Target, a bacterial polymerase nucleotidyl transferase domain-containing protein: MVWKSRKDLRMDKKTLLRDAPQNLIEAFYESLQASGIAVDEIIMFGSYAKKTFRPDSDLDLCVISNKFGNNSFEEMMALTKISSKIDPMIEAHPYNRRDLNNKFDPLAKEITNFGIKVI

Starting design, a 92-residue minibinder: MPEKRYRVRVTSEDATAELEATTADPERMKDVIAVGRLTADGEEIPFEGARVGVMAQEEGDSLLVDVLIQLDPNRILLARFYDAELEIEELD

Co-folded model of the target and the binder:
Amino acid sequence: MVWKSRKDLRMDKKTLLRDAPQNLIEAFYESLQASGIAVDEIIMFGSYAKKTFRPDSDLDLCVISNKFGNNSFEEMMALTKISSKIDPMIEAHPYNRRDLNNKFDPLAKEITNFGIKVI
Amino acid sequence: MPEKRYRVRVTSEDATAELEATTADPERMKDVIAVGRLTADGEEIPFEGARVGVMAQEEGDSLLVDVLIQLDPNRILLARFYDAELEIEELD
């Protein structure tokens, strides 16, 4: 679950994204690499993958790395620091590929059922 | 640097995060144990003894603040505060 506050001025646009989703994803990928974060795959999920997004919808991205999985809190902080500089509407989630099979993780289930590989 | 107690308050037009934590570096709260609450849209989410990270960045003339809270081992909540005010107060 993600809780967000939003300024009303941004609600009058078709989307609040700063650029097309693919452009944002590519910029994010390049920034991750420049920061020394090994990226195996990026999967888009959520409303953009299902084509149910609204103007204020987040761009939900799963970042898969074999270096992730040991401390998801610190990993998510690292991803968030990078993504926020590109577009704060990006919501990036760190995963080791092995952790996508966790049946007690509803987000992993969403990613595997509806996600679209974008990197 | 000695650890001290701080109250951190993040406010935006429609949401608030308020927490207390002990840290040696209140300007860089990357992974602290905190007690507090989030309030938005009339809803309140309390947390006690949670891992919390607070990240602020300038965005033009305004401040974007992200608060990460580990609610349980499988759930990390990201609270984003646009056009936010960040207040940090040392407690006695």

All structures and outcomes here were computed predictions, not measurements.

In the starting model, the binder's sheet lay across a target helix, with binder M55, D66, L68 and I76 covering target F73, M76, M77, T80 and K81. Binder R80 and Y82 met target P88, and binder E59 formed a salt bridge with target R18. Below, residues belong to the binder unless marked as the target's.

## Variant 1

Given L68G/D83A, the variant was expected to bind far more weakly than the starting design, which remained the current lead. No reliable pose emerged. L68 had rested on target F73, M76 and M77, while D83 had no steady partner. Glycine probably emptied a hydrophobic contact and loosened the strand, though neither edit was tested alone.

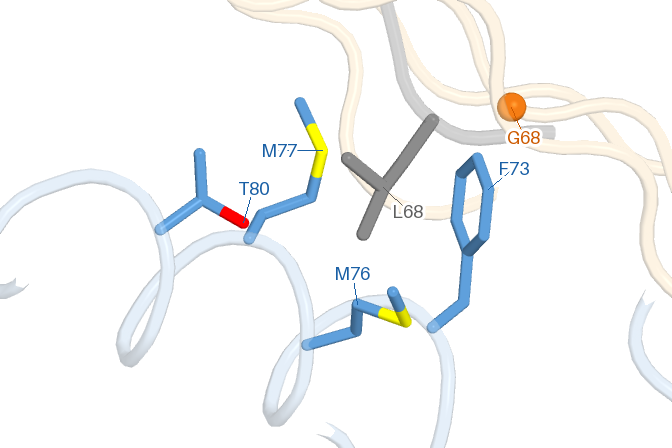
L68G beside target F73, M76, M77 and T80, with the old side chain gray, the new orange and target residues blue. These views use one predicted model apiece and draw its polar contacts as dashes; the description keeps to bonds found in a majority of the models.

## Variant 2

Swapping in A56P left a far weaker predicted binder, with no dependable placement. A56 had made no lasting target contact, but proline lacks a backbone NH and may have distorted the strand carrying interface residues M55 and Q57.

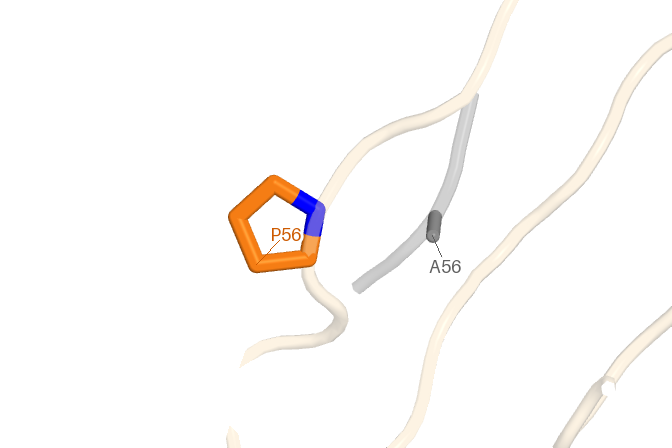
A56P laid onto the earlier pose, with no target residue close enough to draw.

## Variant 3

The predicted affinity conferred by T39L/M55F trailed the current lead's by a wide margin, and the pose became uncertain. T39 had only grazed target W3, whereas M55 had lain against target M77, T80 and K81. A rigid ring may not fit where flexible methionine did, although T39L could have contributed.

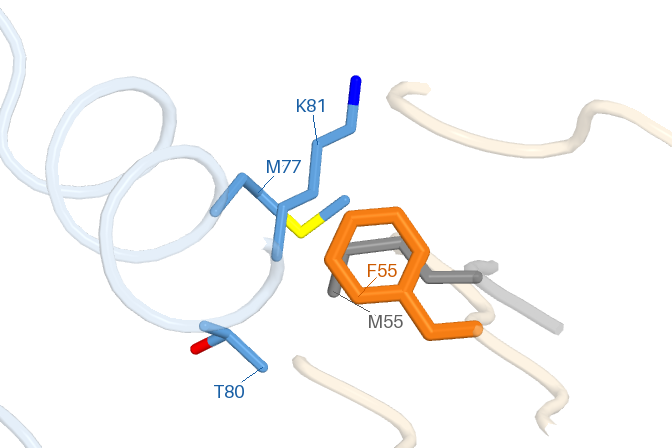
M55F beside target M77, T80 and K81.

## Variant 4

With G53E/L68F, binding was expected to fall far short of the current lead's. The binder could not be placed reliably. G53 had skimmed target F73 and M77, both also contacted by L68. A charge or extra bulk could each have disrupted this hydrophobic patch.

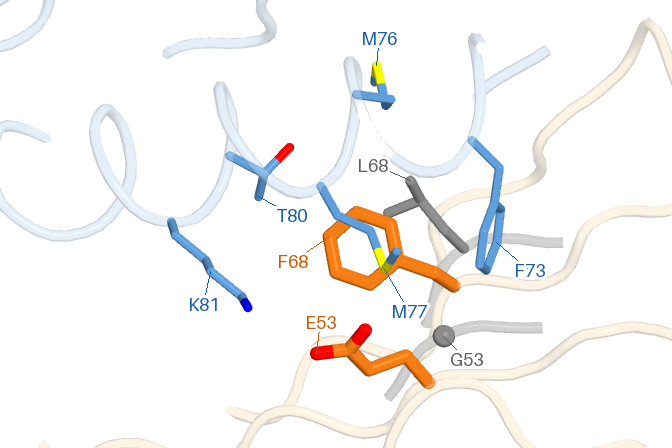
G53E/L68F beside target F73, M76, M77, T80 and K81.

## Variant 5

Introducing I45V left predicted binding about the same, and the edit was not kept. Neither side chain contacted the target consistently, so losing a methyl group apparently cost little.

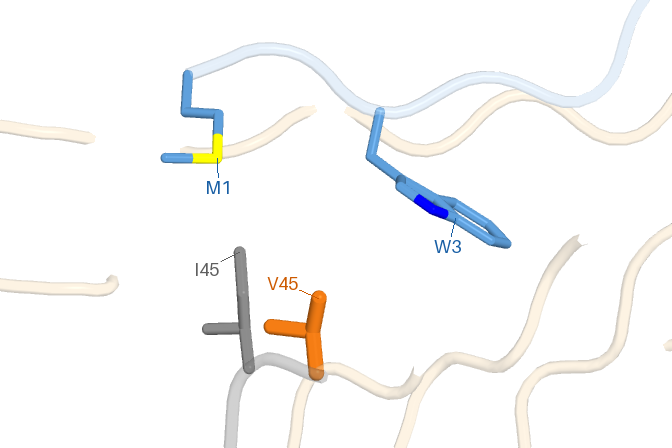
I45V near target M1 and W3.

## Variant 6

The modelled affinity of N74Y/Y82F exceeded the current lead's, and both edits were carried forward. Y74 reached target D105, where asparagine had found no steady partner. F82 stayed on target P88 but lost tyrosine's packing on target R6 and the backbone hydrogen bond to target S5. The new loop contact may have outweighed those losses.

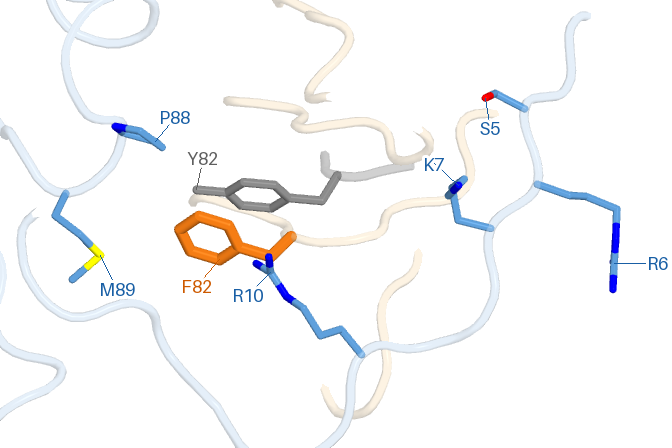
Y82F with nearby target residues including S5, R6 and P88.

## Variant 7

Given M55L/D83T, the variant was expected to surpass the current lead in binding, and replaced it. In the preceding model M55 touched target M77 and T80; L55 kept both and added target K81. Position 83 remained unengaged. Compact, hydrophobic leucine plausibly suited the helix, though its effect was not isolated.

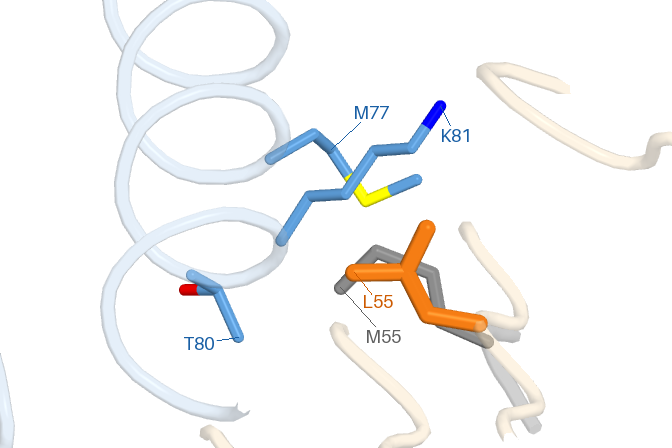
M55L beside target M77, T80 and K81.

## Variant 8

Swapping in M29I/K30N gave a stronger predicted binder, which became the current lead. Position 29 still only brushed target M77, but N30 settled against it, where lysine had made glancing contact. The pose shifted, bringing D31 against target E74. Removing a positive charge that initially lay near target K81 may also have helped.

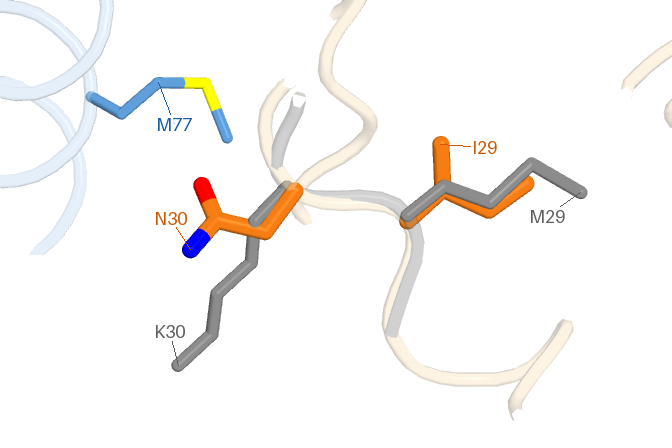
M29I/K30N beside target M77.

## Variant 9

The computed affinity of E59D/Y74N trailed the current lead's. D59 preserved the salt bridge to target R18, but N74 gave up tyrosine's contacts with target F104 and D105. The pose moved, and N30 left target M77. Loss of the ring seemed the likelier cause.

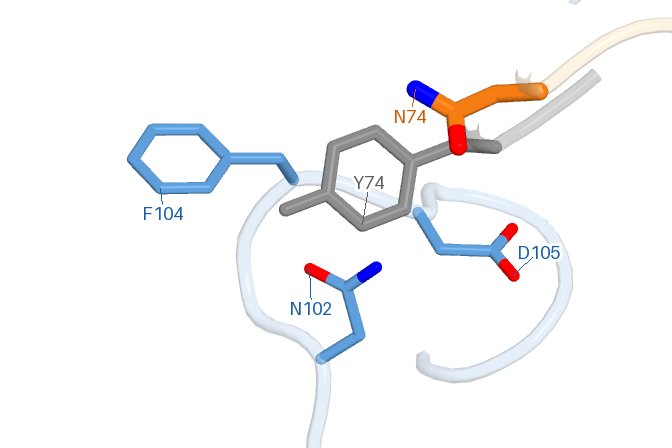
Y74N near target N102, F104 and D105.

## Variant 10

With G53F/L78V, the variant was expected to bind less well than the current lead. F53 gained packing on target F73, M77 and K81, while the shorter V78 lost leucine's hold on target T80 and E91. In the shifted pose, R51 paired with target E74, but N30 and D31 came off target M77 and F73, respectively. The new contacts apparently did not repay the losses.

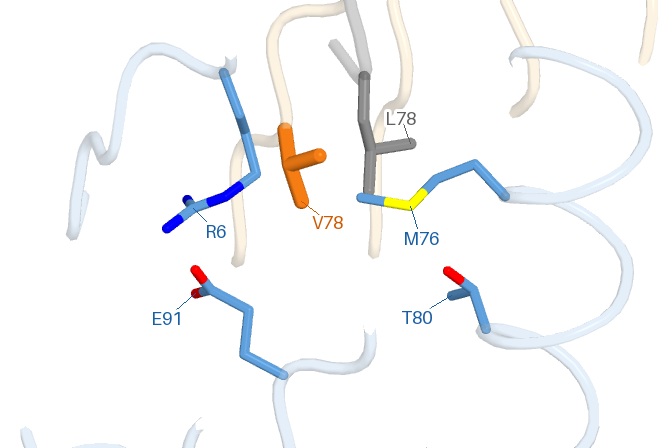
L78V near target R6, M76, T80 and E91.

## Variant 11

Introducing D66N strengthened predicted binding, and the edit was kept. N66 stayed against target T80 but dropped the hydrogen bond to target S84. As the pose shifted, I45 met target L9, and R80 traded hydrogen bonds to target S84 and I90 for a salt bridge with target D58 and packing on target M89. Neutralizing position 66 may have eased its burial and freed R80 to pair with the target.

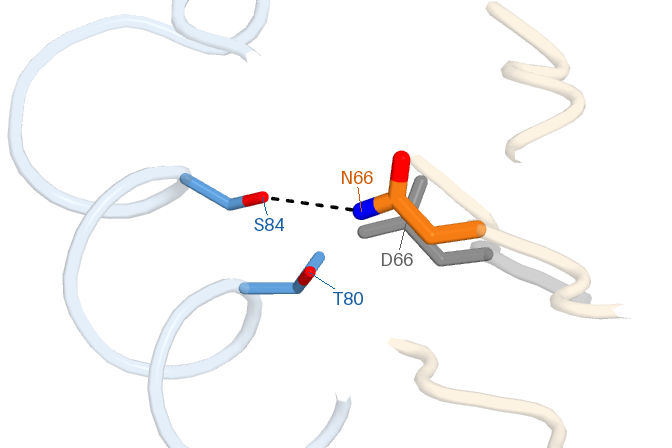
D66N beside target T80 and S84.

## Variant 12

The predicted affinity conferred by Y74R/I76A fell far below the current lead's. R74 kept only a glancing contact with target F104 and lost target D105. A76 touched target M1 and W3 instead of target F73 and M76, and R80 lost a salt bridge to target E91. Both edits removed packing, so either could have been responsible.

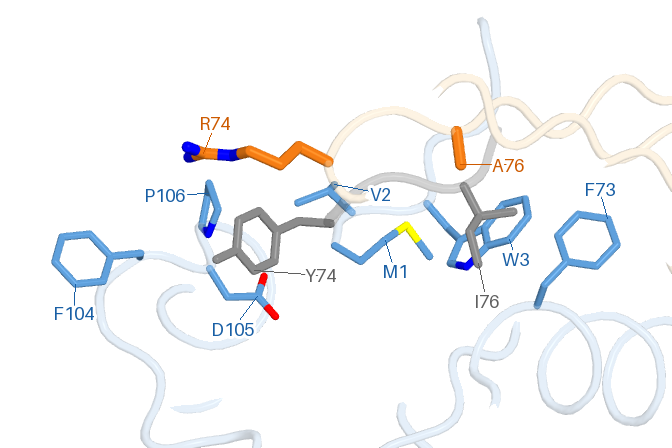
Y74R/I76A with target residues including M1, W3, F73, F104 and D105.

## Variant 13

Given G53M/F82G, binding was expected to be far weaker than the current lead's. M53 reached target M77, T80 and K81, but G82 lost the ring's contacts with target D12, T15 and P88, plus a backbone hydrogen bond to target D12. The pose shifted, and N30, D31 and I45 lost packing. Removing the aromatic anchor probably hurt, as crowding at 53 may have.

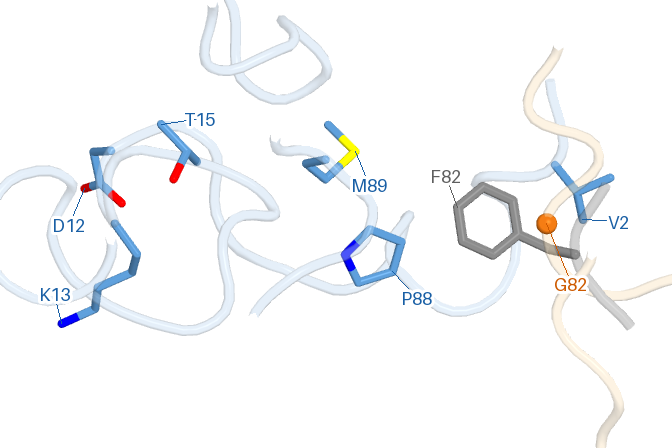
F82G with target residues including D12, T15 and P88.

## Variant 14

Swapping in V8I/R28E left a roughly equal predicted binder, so the current lead stood. Position 8 stayed out of the interface, E28 merely grazed target K81, and N30 slipped off target M77 without evident cost.

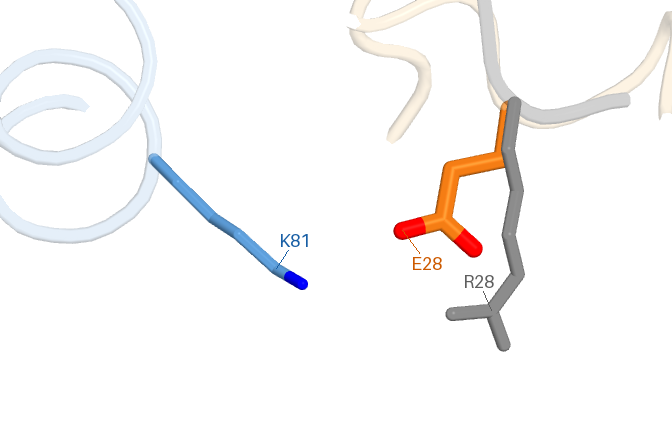
R28E near target K81.

## Variant 15

The modelled affinity of E43K/Y74K trailed the current lead's. Position 43 only brushed target D8 with either charge. K74 touched target F104 and hydrogen-bonded to its backbone but lost target D105, while N30 left target M77. The hydrogen bond seemed a poor substitute for tyrosine's broad face.

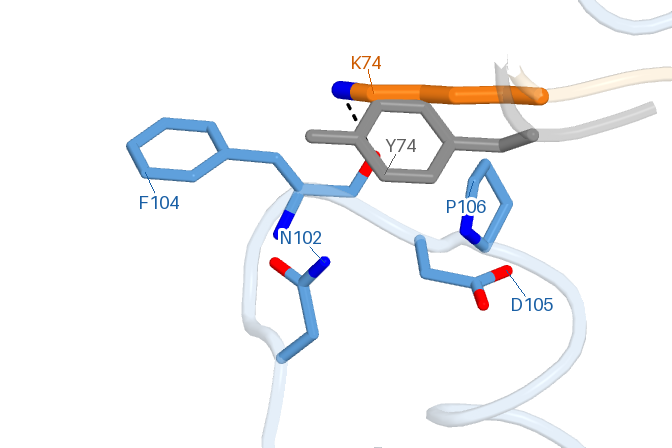
Y74K near target N102, F104, D105 and P106.

## Variant 16

With R28E/E85V, the variant was expected to roughly match the current lead in binding, and was not kept. Position 85 remained unengaged. Unlike arginine, E28 formed a salt bridge with target K81, perhaps too exposed to water to add much.

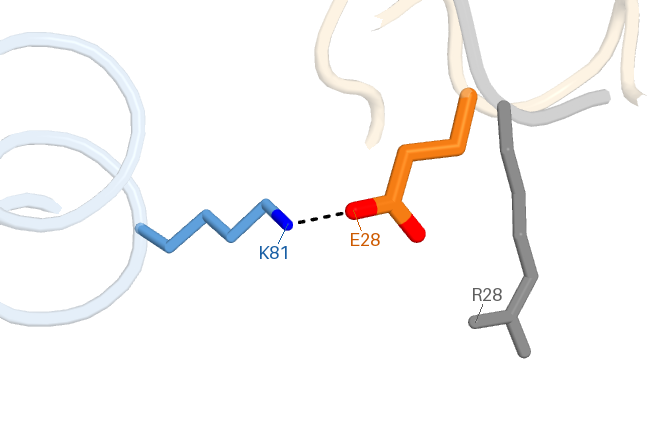
R28E beside target K81.

## Variant 17

Introducing D14M/A40F left predicted binding about level, and the current lead stayed. M14 lost aspartate's faint contacts with target M11 and D12. F40 kept alanine's contact with target M11 but not target L9, so the added bulk seemed tolerated without benefit.

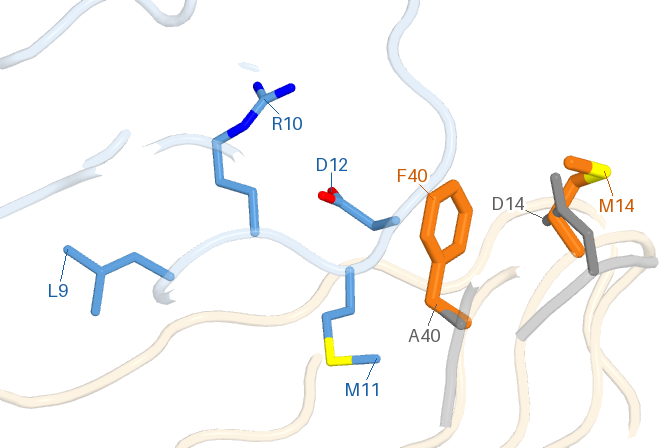
D14M/A40F near target L9, R10, M11 and D12.

## Final design

Variant 11 was the best overall, with predicted binding far better than the start. It carried M29I/K30N/M55L/D66N/N74Y/Y82F/D83T.

Final sequence: MPEKRYRVRVTSEDATAELEATTADPERINDVIAVGRLTADGEEIPFEGARVGVLAQEEGDSLLVNVLIQLDPYRILLARFFTAELEIEELD

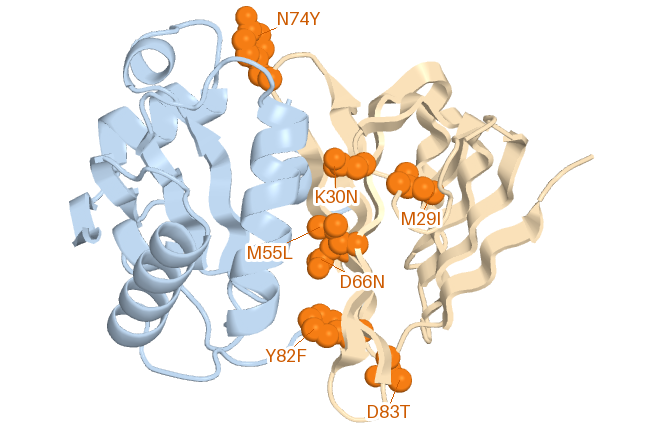
The final complex, with the target pale blue, the binder pale orange and side chains changed from the start as orange spheres.

## What the target wants

The predictions favored aliphatic side chains, L55, L68 and I76, against the target helix bearing F73, M76, M77 and T80, with L78 alongside on target E91. Neutral asparagine was preferred to aspartate at 66, the only gain traced to a single edit. Aromatic rings were favored at the flanks: Y74 on target F104 and D105, and F82 on target D12, T15 and P88. The final model also paired R80 with target D58 and E91, and E59 with target R18, while L38, A40 and F81 gathered around target M11.

The predictions disfavored proline at 56. On the less certain evidence of paired edits, they also argued against enlarging G53, placing phenylalanine at 55 or 68, shrinking 68, 76, 78 or 82, and replacing Y74 with asparagine, lysine or arginine. Added bulk at 40 and a salt bridge from 28 brought no predicted advantage.